# Tuning an antibody Fv against an HMA domain

The target is a plant protein from Pentapetalae containing a heavy-metal-associated (HMA) domain. The site lies mostly on its β-strands and extends to its C-terminal end.

Target sequence: MKQVIVFKVQMACGKSRVKARTVVAKACGVNSLALQGDDRIVVSGDGIDAAHLTYCLRKKVGHTDIISIMLMHQ

Starting Fv: VH: QVQLVQSGAEVKKPGSSVKVSCKASGYISDAEIYSWVRQAPGQGLEWIGGILLVFNLLNYNAKFQGRVTITVDKSTTTAYMELSSLRSEDTAVYFCARSDISKYYFGMDVWGQGTTVTVSS VL: DIQMTQSPSSLSASVGDRVTITCKASQSVSIFLAWYQQKPGKAPKFLIYAASSLGSGVPDRFSGSGSGTDFTLTISSLQPEDFATYFCQQYLESPFTFGQGTKLEIK

In silico complex, binder last:
């Protein structure tokens, strides 16, 4: 199932933003990502484990919440 | 604030196609989703599909898959929806709507005025 | 598809009343639910996203609550401009279905 996930991530500085991109890019199922504003990451993919990705972002980057998920057929 | 202005009413015969335009006033950002929703006379709202601009990611209601095409021309800030193989049950008001992920996630906070499409034999 | 069922389908109320409208999803949609207001001949107007967060410029007499399958929209003190049809919409899984609407009429 194809997904779009929006994370709110505490990542005010450039180093934390680089970490966030790295964590997301390594996750299974991620096809695309975009940082938006100071604290949003938009992720698209298929078969993403959103809970595990949230855990990784919390552990390596900063406070993270899923603020929206969209599931798409195809 | 963005405003959405849609093209005018259409009268169509069964089997034909309609292409509705939706011009956004002002700036279009990659955080935006342009969606299409229809409302048959006296009926509720039906989601047709949308496009997430940052990824050019299309998402269609399977009910319309194969006969709907959604596009955006960023140079003119205009979204389009084309519905083919029209039937009488496609008679409805067609709305475009915008969502901004950075503000209200997938909530459709700006709506066009609607375009009435009438399909009659 | 996820079906959204609103209750009641219509109700009558007076200015100043507290009104509650419910929306039930056929399966969990977490908090990914929006509410809209629509007056006859007009486009829907955005009220609430993420089950409980108000859109900009929405009066604070509107509130939303719920998660999972059961959601409510509450208007704490009805105003004359609140008489309209209200729709919930889930946006977790496509197609992003709307409830059938609840028509709120003046008593």
């Amino acid at each position: 199932m194809k997904q779009v996930i929006v994370f709110k991530v505490q990542m005010a500085c450039g180093k934390s933003r680089v970490k966030a991109r790295t964590v997301v890019a390594k996750a299974c199922g991620v096809n695309s990502l975009a940082l938006q504003g100071d604290d949003r990451i938009v992720v698209s993919g298929d078969g993403i484990d959103a809970a595990h990705l949230t855990y990784c972002l919390r552990k390596k980057v900063g406070h993270t919440d899923i603020i929206s998920i969209m599931l798409m057929h195809q | 604030q963005v405003q959405l202005v849609q093209s005018g009413a259409e009268v169509k015969k069964p089997g034909s196609s309609v292409k509705v335009s939706c011009k956004a006033s002002g700036y279009i950002s990659d955080a935006e989703i342009y969606s299409w929703v229809r409302q048959a006379p006296g009926q509720g709202l039906e989601w047709i599909g949308g496009i997430l601009l940052v990824f050019n990611l299309l998402n269609y209601n399977a009910k319309f898959q194969g006969r709907v095409t959604i596009t955006v021309d960023k140079s003119t800030t205009t979204a389009y929806m084309e519905l083919s193989s029209l039937r009488s049950e496609d008679t409805a008001v067609y709305f475009c709507a915008r969502s901004d992920i950075s503000k209200y996630y997938f909530g459709m906070d700006v709506w066009g005025q609607g375009t009435t499409v009438t399909v009659s034999s | 598809d996820i079906q959204m069922t609103q209750s009641p389908s219509s109700l009558s109320a007076s200015v100043g009343d507290r009104v509650t409208i419910t929306c039930k999803a056929s399966q969990s949609v977490s908090i990914f639910l929006a509410w809209y207001q629509q007056k006859p001949g007009k486009a829907p107007k955005f009220l609430i996203y993420a089950a409980s967060s108000l859109g900009s410029g929405v009066p604070d007499r509107f509130s939303g609550s719920g998660s999972g399958t059961d959601f409510t929209l509450t208007i704490s003190s009805l105003q004359p401009e609140d008489f309209a049809t209200y729709f919930c919409q889930q946006y977790l899984e496509s197609p992003f279905t709307f409830g059938q609407g609840t028509k709120l009429e003046i008593k």

Every structure here is computed, and each verdict on binding is a prediction from the modeled interface, not a measurement. HC and LC mark the binder's heavy and light chains, numbered sequentially along each; residues without a chain label are the target's. Each design is compared with the parent sequence, meaning the best one so far.

## CDR-H2 and the surrounding loops

For HC V54Y, predicted binding to the target is lower. The CDR-H2 valine only grazes A34 and Q36, and the tyrosine variant cannot be placed reliably. A large ring may not fit here, though no dependable contacts confirm that.

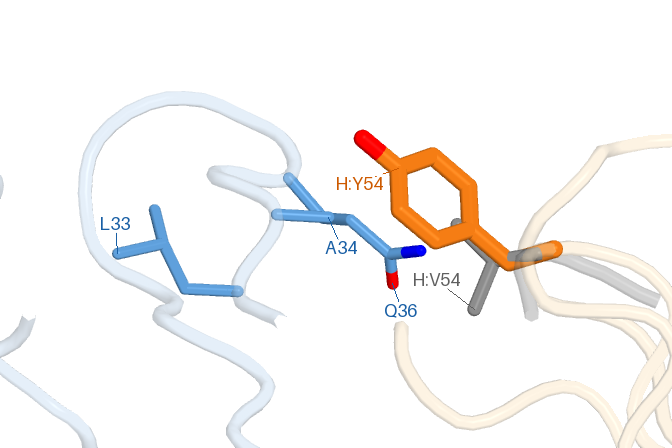
HC V54Y overlaid on the parent pose near L33, A34 and Q36, with the old side chain gray, the new one orange and target residues blue. These views use one predicted model apiece and draw its polar contacts as dashes; a bond that most other predictions lack is treated as absent in the text.

In simulations of the complex, LC Y91I is predicted to bind less favorably than the parent sequence. This CDR-L3 tyrosine makes only glancing contact with S68, I69 and M70, yet the isoleucine variant has no clear binding mode. Perhaps the ring supports the neighboring loops.

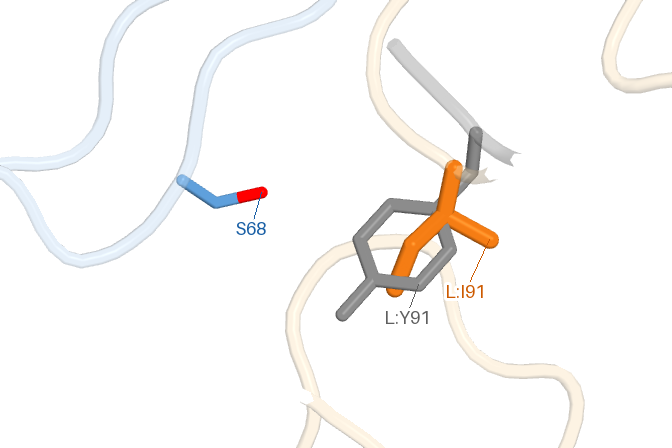
LC Y91I overlaid on the parent pose beside target S68.

The design with HC A31V and HC F55E is expected to bind more weakly. HC A31 just reaches Q36, whereas HC F55 lies across S32, L33, A34, V42 and S44. The variant's placement is uncertain. Putting a charge on that largely nonpolar patch is a plausible cost, but the two mutations are not separated.

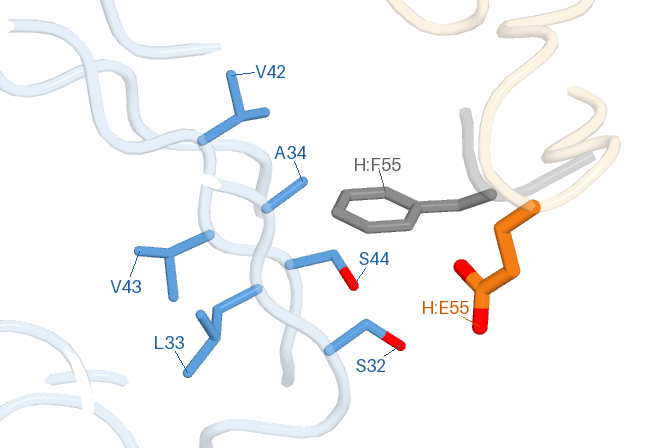
HC F55E overlaid on the parent pose against target S32 to A34 and V42 to S44.

HC D30Y is predicted to perform on par with the parent sequence. The CDR-H1 aspartate skims Q36, and the tyrosine finds no lasting partner, so its extra surface seems to go unused. HC F106 loses contact with S68 and LC L92 loses its packing against L71, at no evident cost.

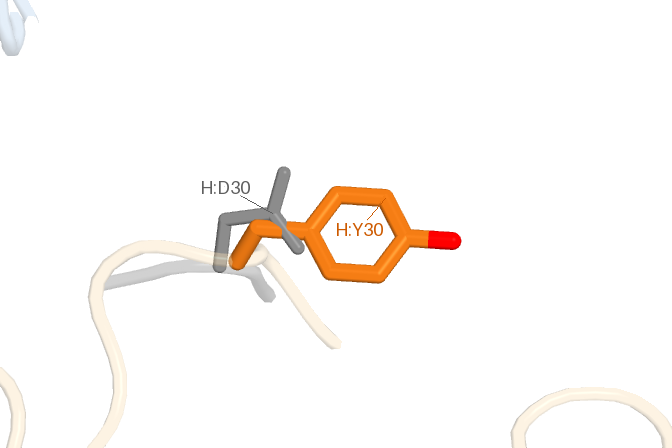
HC D30Y, with no target residue near enough to draw.

For HC F55Q with HC N59L, modeled binding is lower. These replace the ring over A34 and V42 and the asparagine resting against M72, and no reliable complex emerges. Glutamine is neutral, so if HC position 55 is responsible, losing the ring hurts even without adding charge. The starting Fv remains the parent sequence.

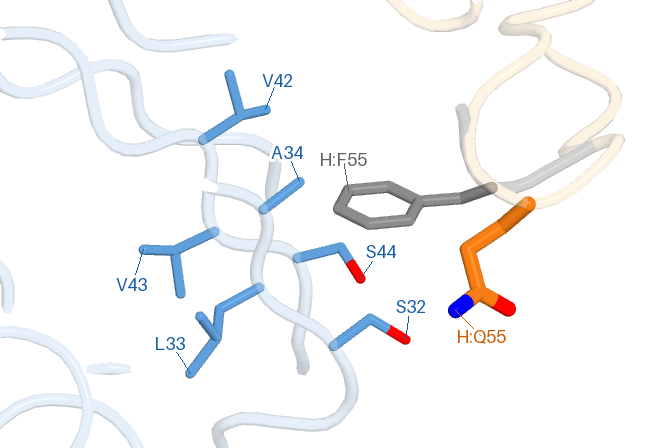
HC F55Q overlaid on the parent pose against target S32 to A34 and V42 to S44.

## CDR-H3 and the light-chain edge

In the simulated complex, HC S102L is predicted to bind more favorably and becomes the parent sequence. The CDR-H3 serine scarcely reaches R40, while leucine settles against both Q36 and R40. Those side chains have polar tips but hydrocarbon stems, which probably suit a nonpolar neighbor. The pose shifts, giving up the contacts of HC F106 with S68 and LC L92 with I69.

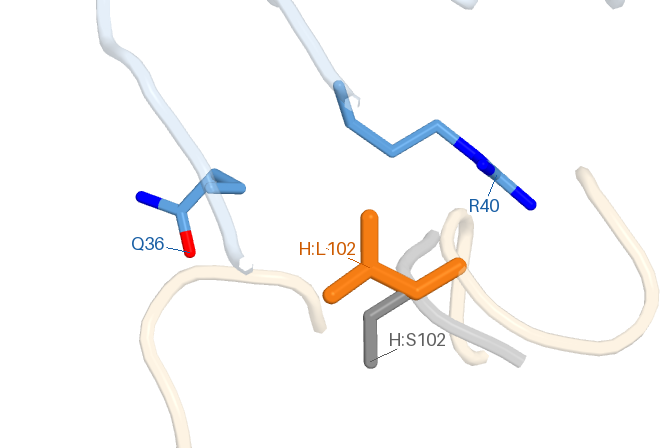
HC S102L beside target Q36 and R40.

LC E93F is expected to bind about as well as the parent sequence, and is not kept. Glutamate lies against M1 and L71, phenylalanine against L71 alone. As the pose adjusts, LC L92 regains I69 and LC S94 meets M72, so gains and losses may cancel.

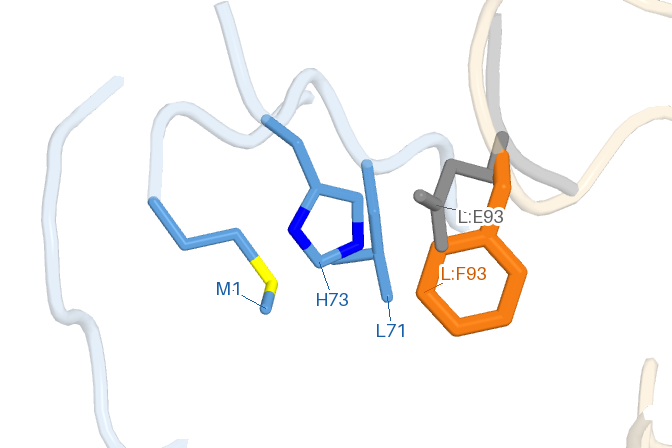
LC E93F near target M1, L71 and H73.

The design pairing HC F106W with LC L92W performs worse in the prediction. In the parent sequence, HC F106 rests on M70, and LC L92 contacts L71 and shares a backbone-to-backbone hydrogen bond with it. HC W106 instead meets A34 and V42, while LC W92 meets R21 and L33 and bonds to the L35 backbone. These are quite different partners, suggesting that one or both bulky rings displace the Fv from the C-terminal strand.

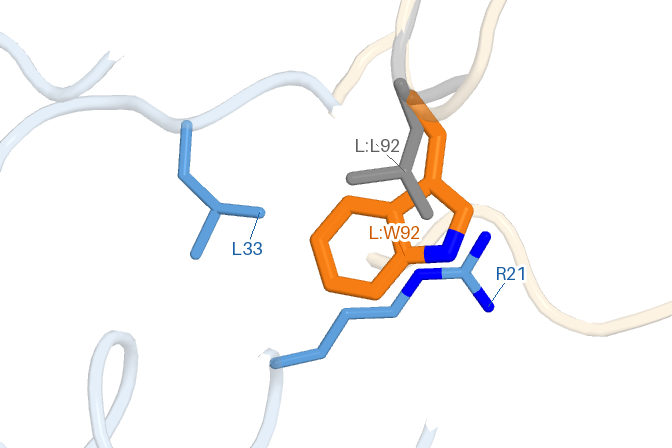
LC L92W near target R21 and L33, with the parent binder overlaid on the new pose.

For HC L102V, computed binding is steady. Valine keeps the contacts with Q36 and R40, and a shift in pose brings HC F55 onto V43. Either branched nonpolar side chain apparently serves here, and leucine stays.

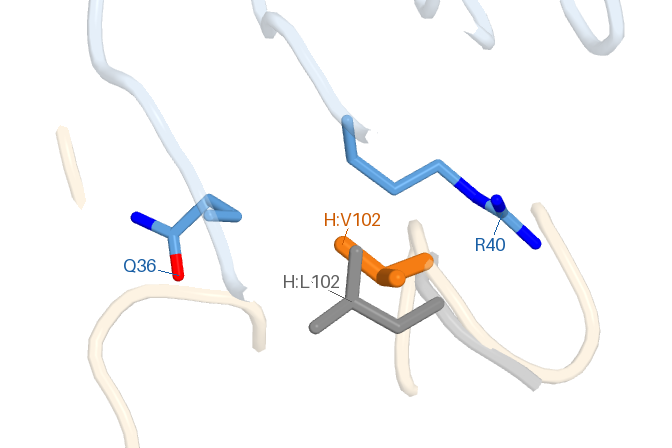
HC L102V beside target Q36 and R40.

In simulations, LC F32Y with LC E93Y is predicted to bind more favorably, and both mutations carry forward. The CDR-L1 ring at LC 32 still sits on S68, while LC Y93 keeps the glutamate's contact with L71 but not M1. The pose moves and LC L92 recovers I69. Tyrosine's ring and polar tip may suit a partly exposed edge, but neither mutation can be credited alone.

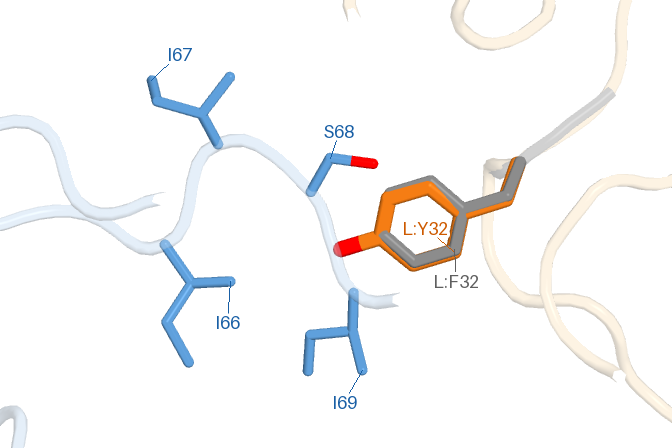
LC F32Y alongside target I66 to I69.

HC D30K with LC Y32M is expected to bind more weakly than this new parent sequence. Lysine, like aspartate, only brushes Q36, and methionine keeps the contact with S68. Elsewhere, HC A31 gains Q36 and HC I101 loses V6. That lost hydrophobic contact, or trading a rigid ring for a flexible chain, could explain the drop.

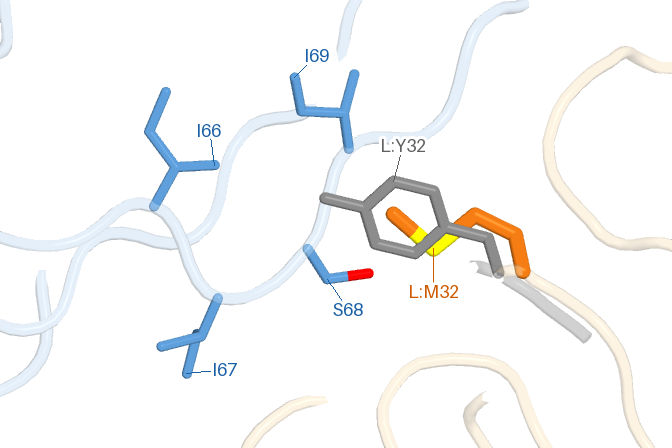
LC Y32M alongside target I66 to I69.

HC Y105G is predicted to perform better and is kept. The tyrosine lies against I67 and S68, whereas glycine hardly reaches S68. However, neighboring HC F106 gains V4 and I69, and HC A31 closes on Q36. Removing the side chain may let CDR-H3 seat itself better, so a residue that makes contacts is not necessarily the best choice.

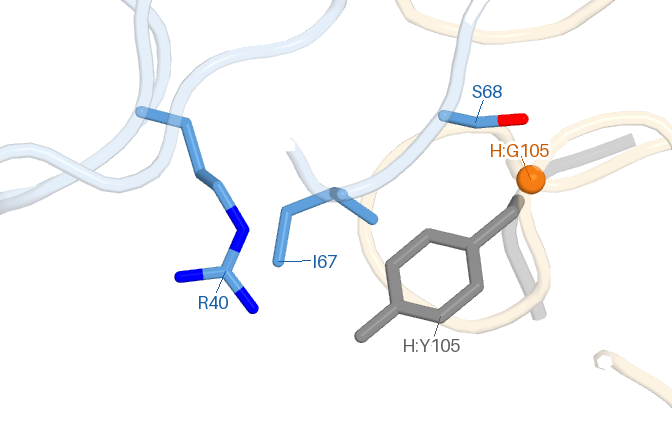
HC Y105G near target R40, I67 and S68.

## Around target M70 and across the sheet

For LC F96Y, predicted binding is about unchanged, so phenylalanine stays. Both rings contact M70, and tyrosine adds a hydrogen bond to the L71 backbone. HC I33 gains M70, HC L57 gains M72 and LC Y32 gains I69, but HC F55 loses V43 and LC S94 loses M72. The new bond may do little more than repay the cost of stripping water from the hydroxyl.

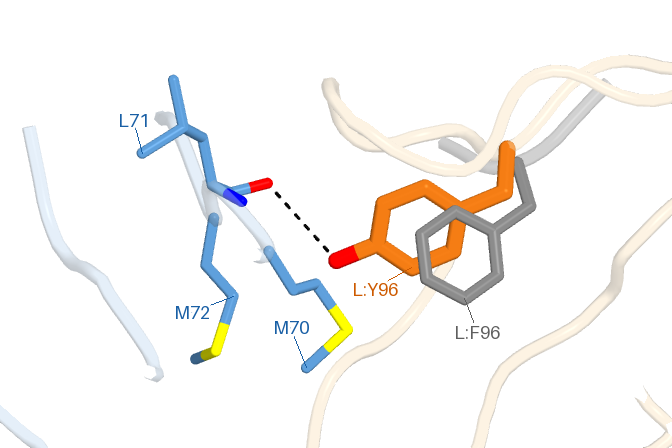
LC F96Y beside target M70, L71 and M72.

In the simulated complex, HC E32Y is predicted to bind about as favorably as the parent sequence and is not adopted. Neither side chain holds a consistent contact with the target, suggesting this position is poorly placed to help. HC A31 slips off Q36 and HC F106 off I69.

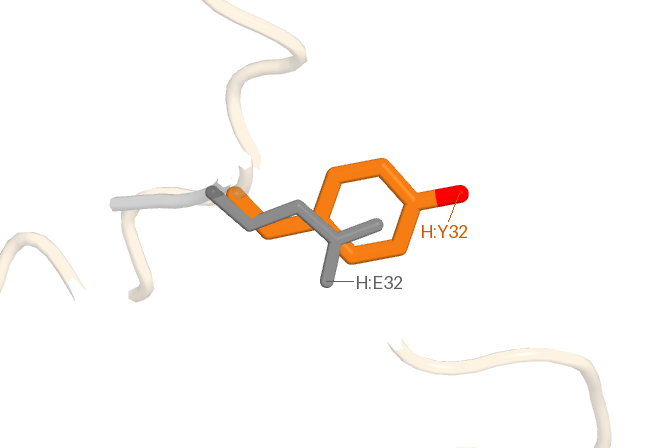
HC E32Y, with no target residue within drawing range.

HC I33Y is expected to bind more strongly, and becomes the parent sequence. Isoleucine has no stable target contact, but the longer tyrosine reaches M70. Aromatic rings pair well with methionine's polarizable sulfur, which probably contributes. HC L57 also picks up M72, while HC F106 loses I69.

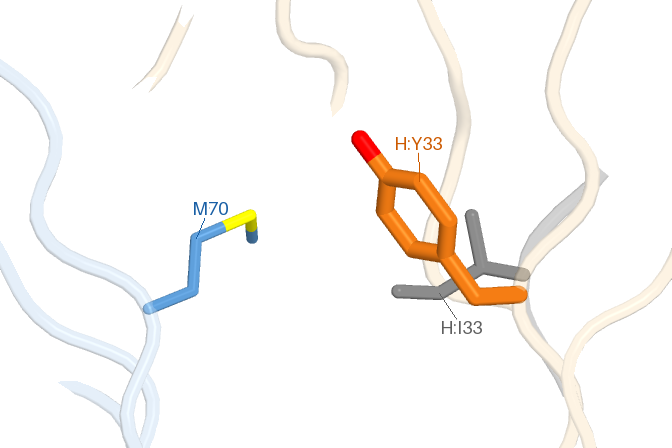
HC I33Y beside target M70.

The design with HC F55S and LC Y32E performs far worse in the prediction. HC F55 spans S32 to A34 and V42 to S44, while serine merely brushes S32 and S44. LC E32 trades the ring's contact with S68 for faint touches along I67 to I69. The pose shifts, HC L102 loses a backbone hydrogen bond to R40, and HC F106 leaves S68. Lost aromatic packing is the likely cause, though each mutation's share is unknown.

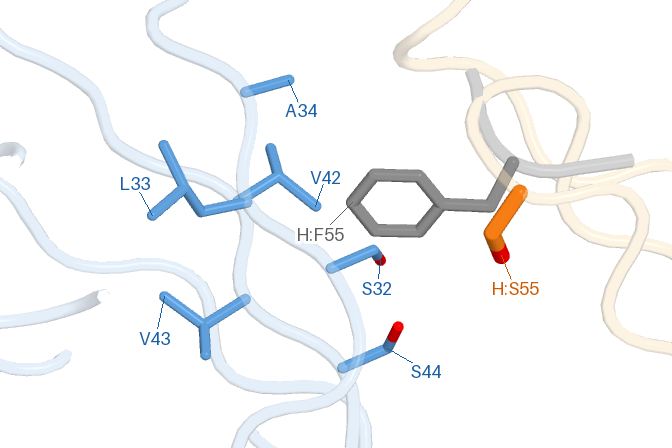
HC F55S against target S32 to A34 and V42 to S44.

## The interface as a whole

The best design carries HC I33Y, HC S102L, HC Y105G, LC F32Y and LC E93Y. Its predicted binding is far better than that of the starting Fv, and its interface is modeled with confidence.

Best sequence: VH: QVQLVQSGAEVKKPGSSVKVSCKASGYISDAEYYSWVRQAPGQGLEWIGGILLVFNLLNYNAKFQGRVTITVDKSTTTAYMELSSLRSEDTAVYFCARSDILKYGFGMDVWGQGTTVTVSS VL: DIQMTQSPSSLSASVGDRVTITCKASQSVSIYLAWYQQKPGKAPKFLIYAASSLGSGVPDRFSGSGSGTDFTLTISSLQPEDFATYFCQQYLYSPFTFGQGTKLEIK

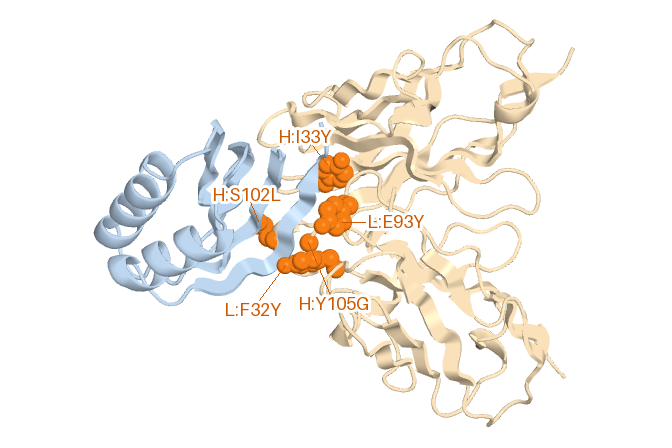
The whole complex, with the target pale blue, the binder pale orange and side chains that differ from the start as orange spheres.

The predictions favor broad nonpolar coverage of this target's strands. That means phenylalanine at HC 55 over the A34 and V42 patch, with HC L52 on V4 and HC I101 on V6 and V42. Leucine or valine suits HC 102, against Q36 and R40, and glycine is preferred to tyrosine at HC 105.

Along the C-terminal strand, the favored arrangement surrounds M70 with the rings of HC Y33, HC F106 and LC F96, while HC L57 and HC N59 meet M72. LC L92 and LC S94 hold L71 through backbone hydrogen bonds, and tyrosines at LC 32 and LC 93 are favored as a pair.

The predictions argue against tyrosine at HC 54 and isoleucine at LC 91. On the evidence of paired mutations only, they also disfavor polar residues at HC 55, nonaromatic ones at LC 32, and tryptophans at HC 106 and LC 92 together. Rings that do not engage the target, as at HC 30 and HC 32, bring no predicted gain.